# Reshaping a minibinder against the endonuclease VapC

A tyrosine sits where a hydrophobic patch meets an acidic rim on VapC, a tRNA(fMet)-specific endonuclease from Bacillota. A 68-residue minibinder started with its first helix across this site and its second along the rim.

Target sequence: MVMLDTNMILRYLLNDNEDMALEAEDIIKKGQVYVTIEIIAEVVYVLKGVYSVEREKIKECLLIFLKEVTAVEEEVLKLGIETYARHNLDFPDCILYAYNKIKGYEIKTFDKKLLKLLNQTS

Starting binder: QPKLNRREYEAASEKEKGYFEVRMMMLEFLLRQARESGDRERAREVERKMRRLERKHARSLRELKDRL

Here is the predicted structure of the unmutated complex.
Amino acid sequence: MVMLDTNMILRYLLNDNEDMALEAEDIIKKGQVYVTIEIIAEVVYVLKGVYSVEREKIKECLLIFLKEVTAVEEEVLKLGIETYARHNLDFPDCILYAYNKIKGYEIKTFDKKLLKLLNQTS
Amino acid sequence: QPKLNRREYEAASEKEKGYFEVRMMMLEFLLRQARESGDRERAREVERKMRRLERKHARSLRELKDRL
Repeated sequence: MVMLDTNMILRYLLNDNEDMALEAEDIIKKGQVYVTIEIIAEVVYVLKGVYSVEREKIKECLLIFLKEVTAVEEEVLKLGIETYARHNLDFPDCILYAYNKIKGYEIKTFDKKLLKLLNQTS
Repeated sequence: QPKLNRREYEAASEKEKGYFEVRMMMLEFLLRQARESGDRERAREVERKMRRLERKHARSLRELKDRL
């Protein structure tokens, strides 16, 4: 079983170093490749902050990518990604929202935007 | 190389399409960015990478079909 770090995922997605992208692809093709919410959060941060990728494009890209790997807590991660594309929240807050909706955790926060989203009906 | 039955071939082909789609989508975004910023050298570099990825994708699909 293999886990990918942030840089492996970025090189694969961006294909800006083709040799590194091929190496990452070969690892993914062997199967049993895992990614965590923490690593995907770093990927989101870099795509948005360093590469200026729009939120909707980040969602489209990651939802396709997640078909090729195994995400730890996949339902939470996918809803977090979808929330990130729809709302002007930082990605960790989108993950907190997803934990509330998927796992029923009560979320304590001082962030008014997150509180508003949590209090919306369905 | 091991032979594939029809279901294995279709599954592997679908995975290859995913690998191609996600990276082509990102390259198309980078191309748009380069064109909008007027960076013609960067745009040409991205276009060359897209063509290489297209050729690699075509080779990968041929290799899968040859295993069927």

All structures and changes in binding described here were predicted, and none was measured. Each step made one or more swaps in the baseline, the best binder up to that point.

## 1. K15→N

Binder K15, on the first helix, only grazed target E68. With asparagine, predicted binding was much weaker, and the swap was dropped. N15 lay against target I64 and hydrogen-bonded to K67, but binder V22 lost target Y12 and binder R23 lost target L13. The new edge contacts may have come at the expense of central packing.

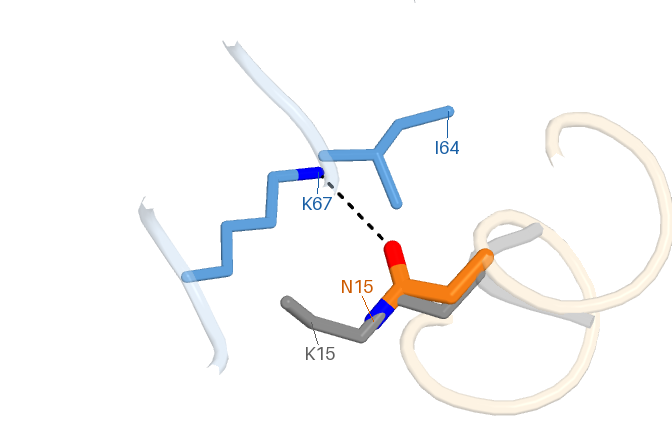
K15→N beside target I64 and K67, with the old binder laid onto the new pose, the old side chain gray, the new one orange and target residues blue. The close-ups each come from a single predicted structure, whose polar contacts are dashed; the discussion ignores those that don't recur across predictions.

## 2. R23→N, L30→I, R32→M

Binder R23 rested on target Y12, L13 and N15 and paired with E25. Binder L30 brushed target L14, and binder R32 paired with target E54. The variant was a far poorer predicted binder and was discarded. It could not be placed reliably, plausibly because two salt bridges were removed, though no swap was isolated.

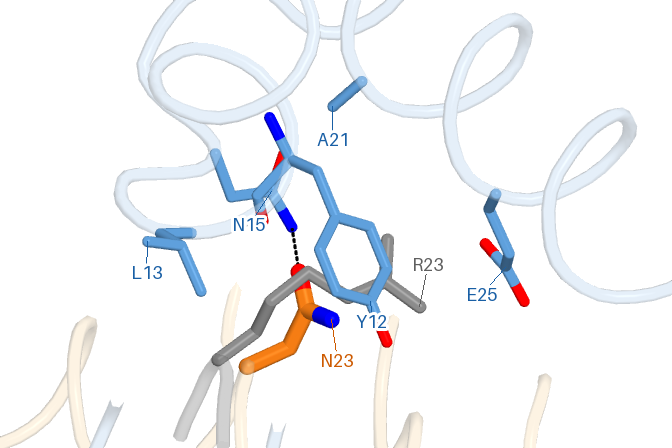
R23→N among target Y12, L13, N15, A21 and E25.

## 3. V22→L, M26→Q

Both residues occupied the hydrophobic patch, V22 against target Y12, L13, C61 and I64, and M26 against target L13, L14 and C61. A large predicted loss left the baseline unchanged. No dependable pose emerged. Leucine may have crowded the site, or glutamine may have buried an unpartnered amide.

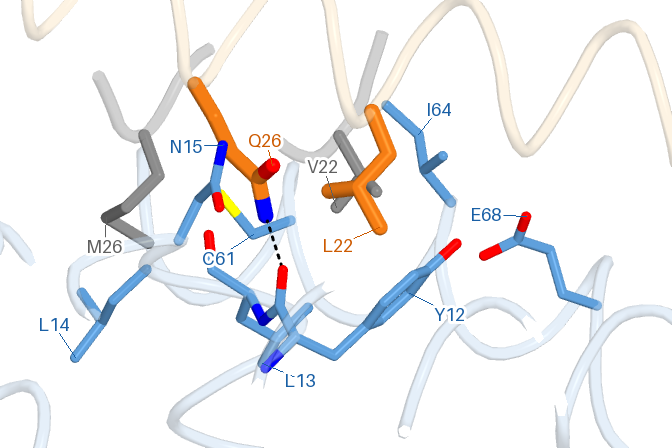
V22→L and M26→Q near target Y12, L13, L14, C61 and I64.

## 4. G18→N, K49→Q, R52→Y

Binder G18 skimmed target I64 and E68. On the second helix, K49 hydrogen-bonded to the target D16 backbone and R52 paired with target E18. Predicted affinity was lower, so none was kept. Binder N18 hydrogen-bonded to target E68 and binder Q49 to the target N15 backbone, while the tyrosine scarcely reached target E18 and L22. The missing salt bridge may have outweighed those bonds.

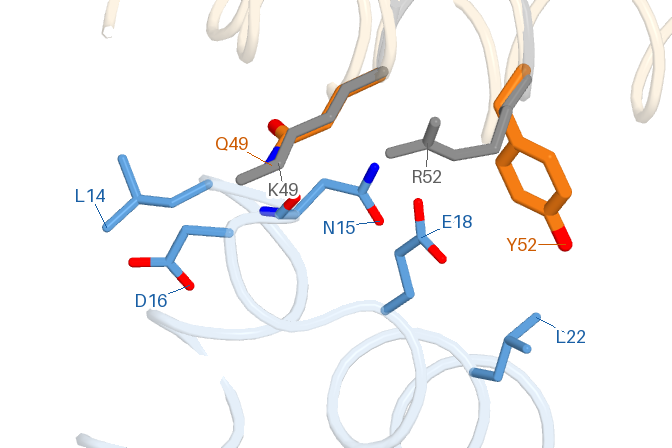
K49→Q and R52→Y near target N15, D16, E18 and L22.

## 5. K15→E, M26→I

Binder K15 lay near target E68, and M26 reached target L13, L14 and C61. The pair was predicted to be strongly deleterious and was set aside. The pose became uncertain, perhaps through repulsion between glutamates or isoleucine's shorter reach.

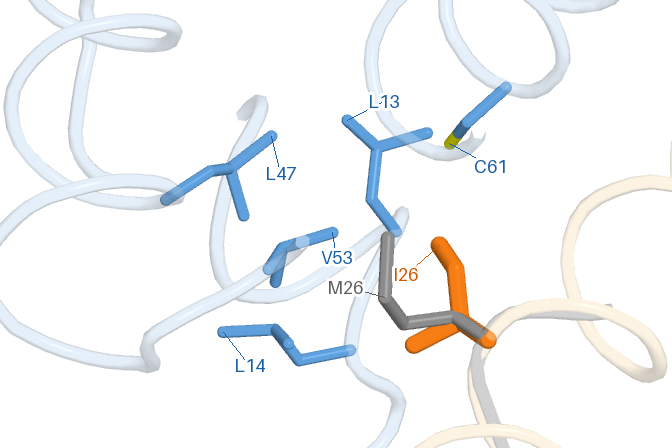
M26→I laid onto the earlier pose, with target L13, L14, L47, V53 and C61.

## 6. V22→I, Q33→W

Binder V22 sat in the hydrophobic patch, while Q33 hydrogen-bonded to the backbone of target Y51. Predicted binding was far weaker, and the baseline stood. With no trustworthy pose, extra bulk at either position remained a possible cause.

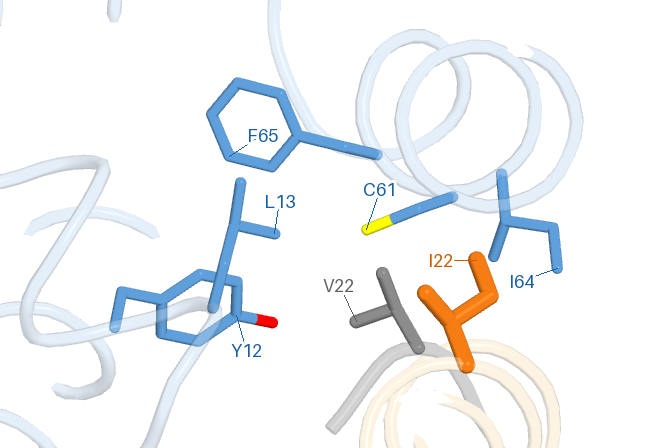
V22→I laid onto the earlier pose, with target Y12, L13, C61, I64 and F65.

## 7. K15→I

Only the lysine grazing target E68 was changed. This gave a much poorer predicted binder, which was dropped. No convincing placement was found, and the lysine's sparse contacts did not explain such sensitivity.

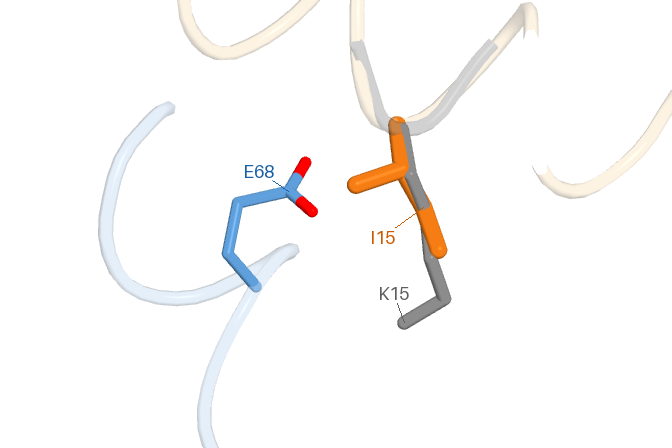
K15→I laid onto the earlier pose, beside target E68.

## 8. L27→I

Binder L27 leaned on N15 in a target loop. The swap brought a predicted gain and entered the baseline. Isoleucine only brushed that asparagine, binder M26 traded target L14 for V53, and binder R32 lost its salt bridge to target E54. The helix may have settled more comfortably, but the contacts gave no clear reason.

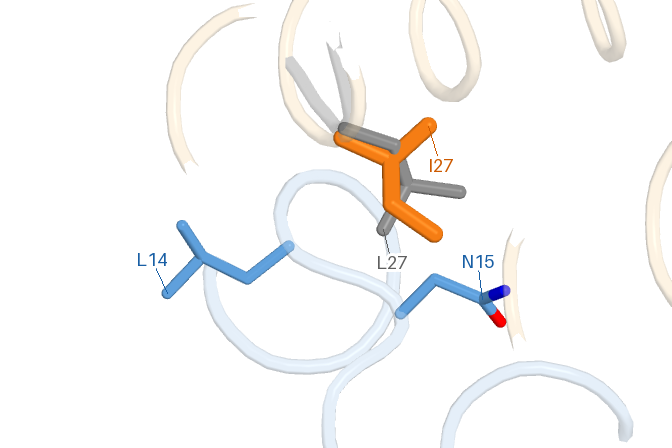
L27→I beside target L14 and N15.

## 9. Q33→E

Binder Q33 still bonded to the target Y51 backbone. Predicted affinity was much lower with glutamate, so glutamine stayed. E33 held no stable contact, although binder R32 regained target E54. A negative charge was probably unwelcome near backbone carbonyls, to which a carboxylate cannot donate a hydrogen bond.

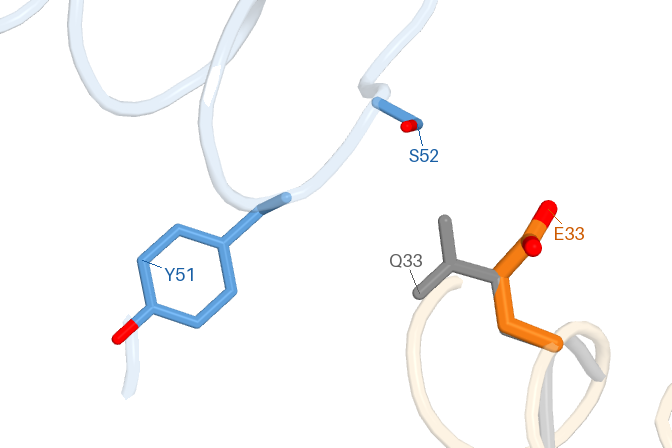
Q33→E beside target Y51 and S52.

## 10. L30→Y, K49→Y

Binder L30 lightly touched target L14 and Y51, while K49 met the target's D16 backbone and E18. The result was a large predicted loss, and neither swap survived. Y30 rested on target Y51, and Y49 met target D16 and the N15 backbone. The binder also shifted, taking its E21 off target I64, which suggested that the two rings did not fit the earlier arrangement.

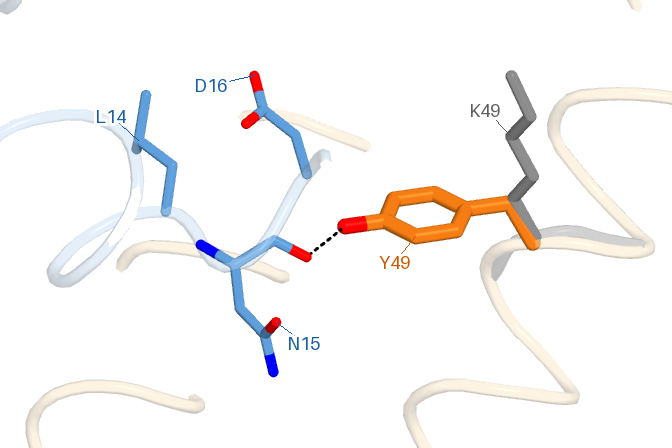
K49→Y near target L14, N15 and D16, with the old binder laid onto the new pose.

## 11. Q33→F

Phenylalanine replaced the amide bonded to the target Y51 backbone. It was predicted to be highly deleterious and was rejected. The complex had no reliable pose, perhaps because a bulky nonpolar ring suited this polar backbone poorly.

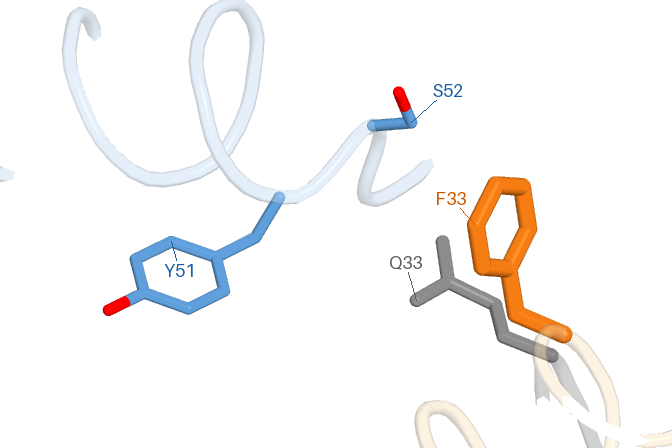
Q33→F beside target Y51 and S52.

## 12. A11→E, M25→V

Binder A11 had no lasting target contact, whereas M25 stretched across target K57, E60, C61 and I64. This was a better predicted binder and became the baseline. E11 stayed out of contact and V25 kept only target E60. However, binder V22 exchanged target L13 for F65, and binder M26 gained target L14 and L47. A smaller residue may have let its neighbours sink in, though E11 could also have contributed.

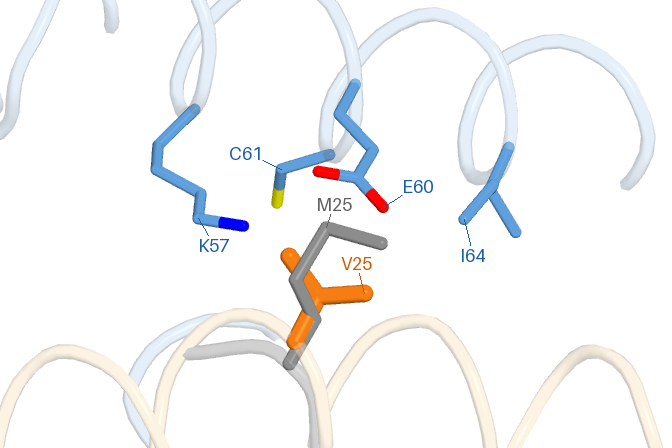
M25→V against target K57, E60, C61 and I64.

## 13. R23→Y

Binder R23 lay on target Y12 and formed a salt bridge with E25. Predicted binding was much weaker, so arginine remained. The variant could not be positioned with confidence. As in step 2, losing the positive charge beside the acidic rim was a likely cause.

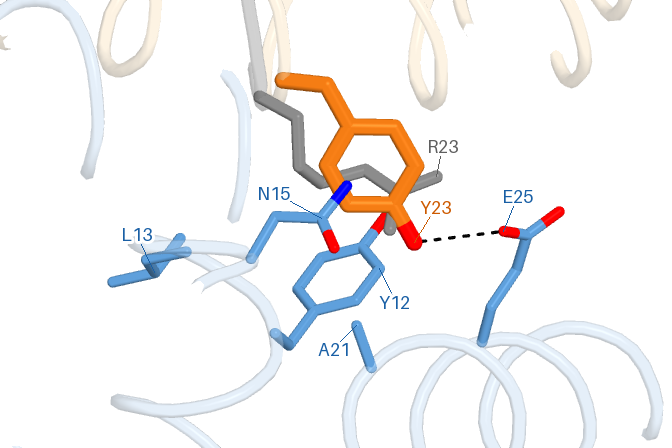
R23→Y among target Y12, L13, N15, A21 and E25.

## 14. G18→N, Y19→R, Q33→E

Binder G18 skimmed target I64 and E68, Y19 covered target E25, K29 and E68, and Q33 held the target Y51 backbone. Together the swaps gave a predicted loss and were dropped. N18 met target K67 and E68, R19 kept the tyrosine's neighbours but faced a like charge in target K29, and E33 again found no partner. Step 9 made the glutamate a reasonable suspect.

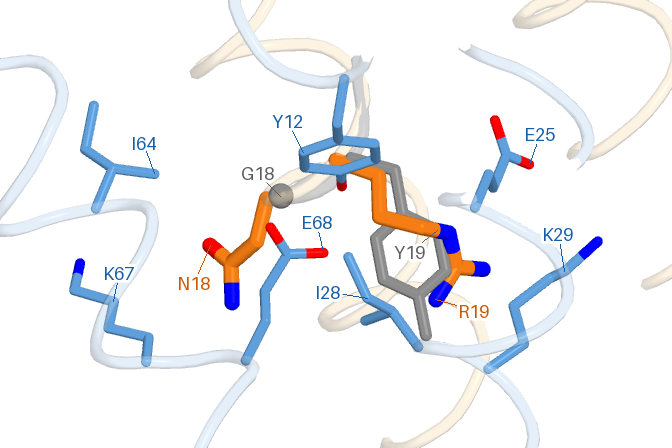
Y19→R and G18→N near target E25, K29, I64, K67 and E68.

## 15. V22→I

Binder V22 now nestled among target Y12, C61, I64 and F65. With one added carbon, predicted affinity was far lower, and valine was retained. Isoleucine lost target C61, while binder M26 lost target L47 and V53. The larger residue probably propped the helix away from the patch, consistent with steps 3 and 6.

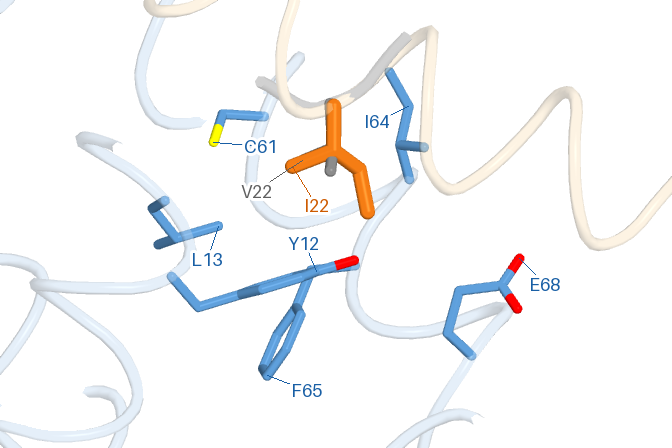
V22→I among target Y12, L13, C61, I64 and F65.

## 16. Y19→R, F29→H, Q33→K

Binder Y19 covered target E25, K29 and E68, F29 lay over target S52, V53, E54 and K57, and Q33 bonded to the target Y51 backbone. The combination was predicted to be beneficial and was kept. R19 hydrogen-bonded to target Y12 and formed a salt bridge with E68, despite the nearby target K29. H29 retained target V53 and bonded to the Y51 and S52 backbone, which binder K33 only grazed. Histidine may have taken over the glutamine's role, but no swap could be credited alone.

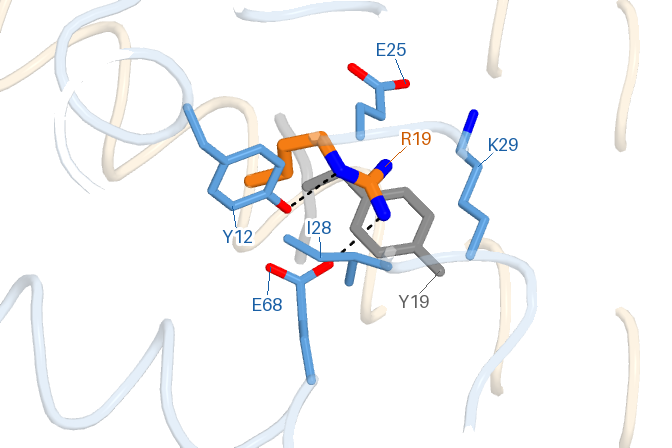
Y19→R among target Y12, E25, I28, K29 and E68.

## What this target wants from a binder

The best design came from step 16 and was a far better predicted binder than the start. It carried A11→E, Y19→R, M25→V, L27→I, F29→H and Q33→K.

Final binder: QPKLNRREYEEASEKEKGRFEVRMVMIEHLLRKARESGDRERAREVERKMRRLERKHARSLRELKDRL

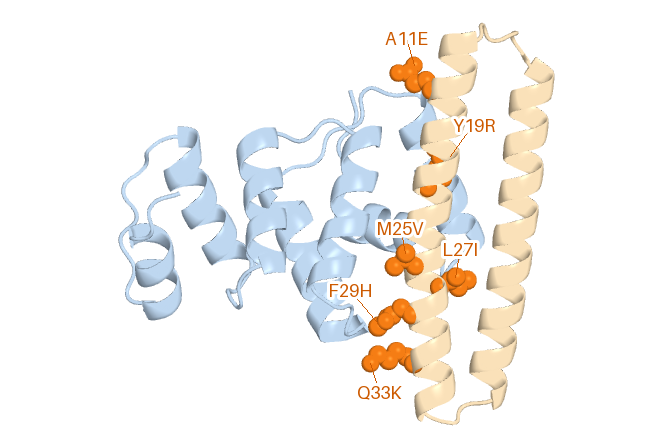
The final complex, with the target pale blue, the binder pale orange and side chains that differ from the start as orange spheres.

The predictions favor a closely fitted hydrophobic centre on the first helix. Binder position 22 suits a small valine against target L13, C61 and I64. Position 26 appears to suit a flexible methionine reaching target L14, L47 and C61, although it was never changed alone. Beta-branched residues at 25 and 27 accompanied predicted gains.

Around that centre, the models favor positive side chains facing the target's acids: binder R19 with target E68, R23 and K56 with target E25, R32 with target E54, and R52 with target E18. They also favor hydrogen-bond donors toward exposed backbone, with binder H29 at target Y51 and S52, and binder K49 at target D16.

The predictions argue against enlarging binder position 22, removing the arginine at 23, placing an acid or a large aromatic at 33, or replacing K15 merely because it makes little contact. New contacts at the edge did not bring a predicted gain in steps 1 and 10, where the central packing or the whole pose was disturbed.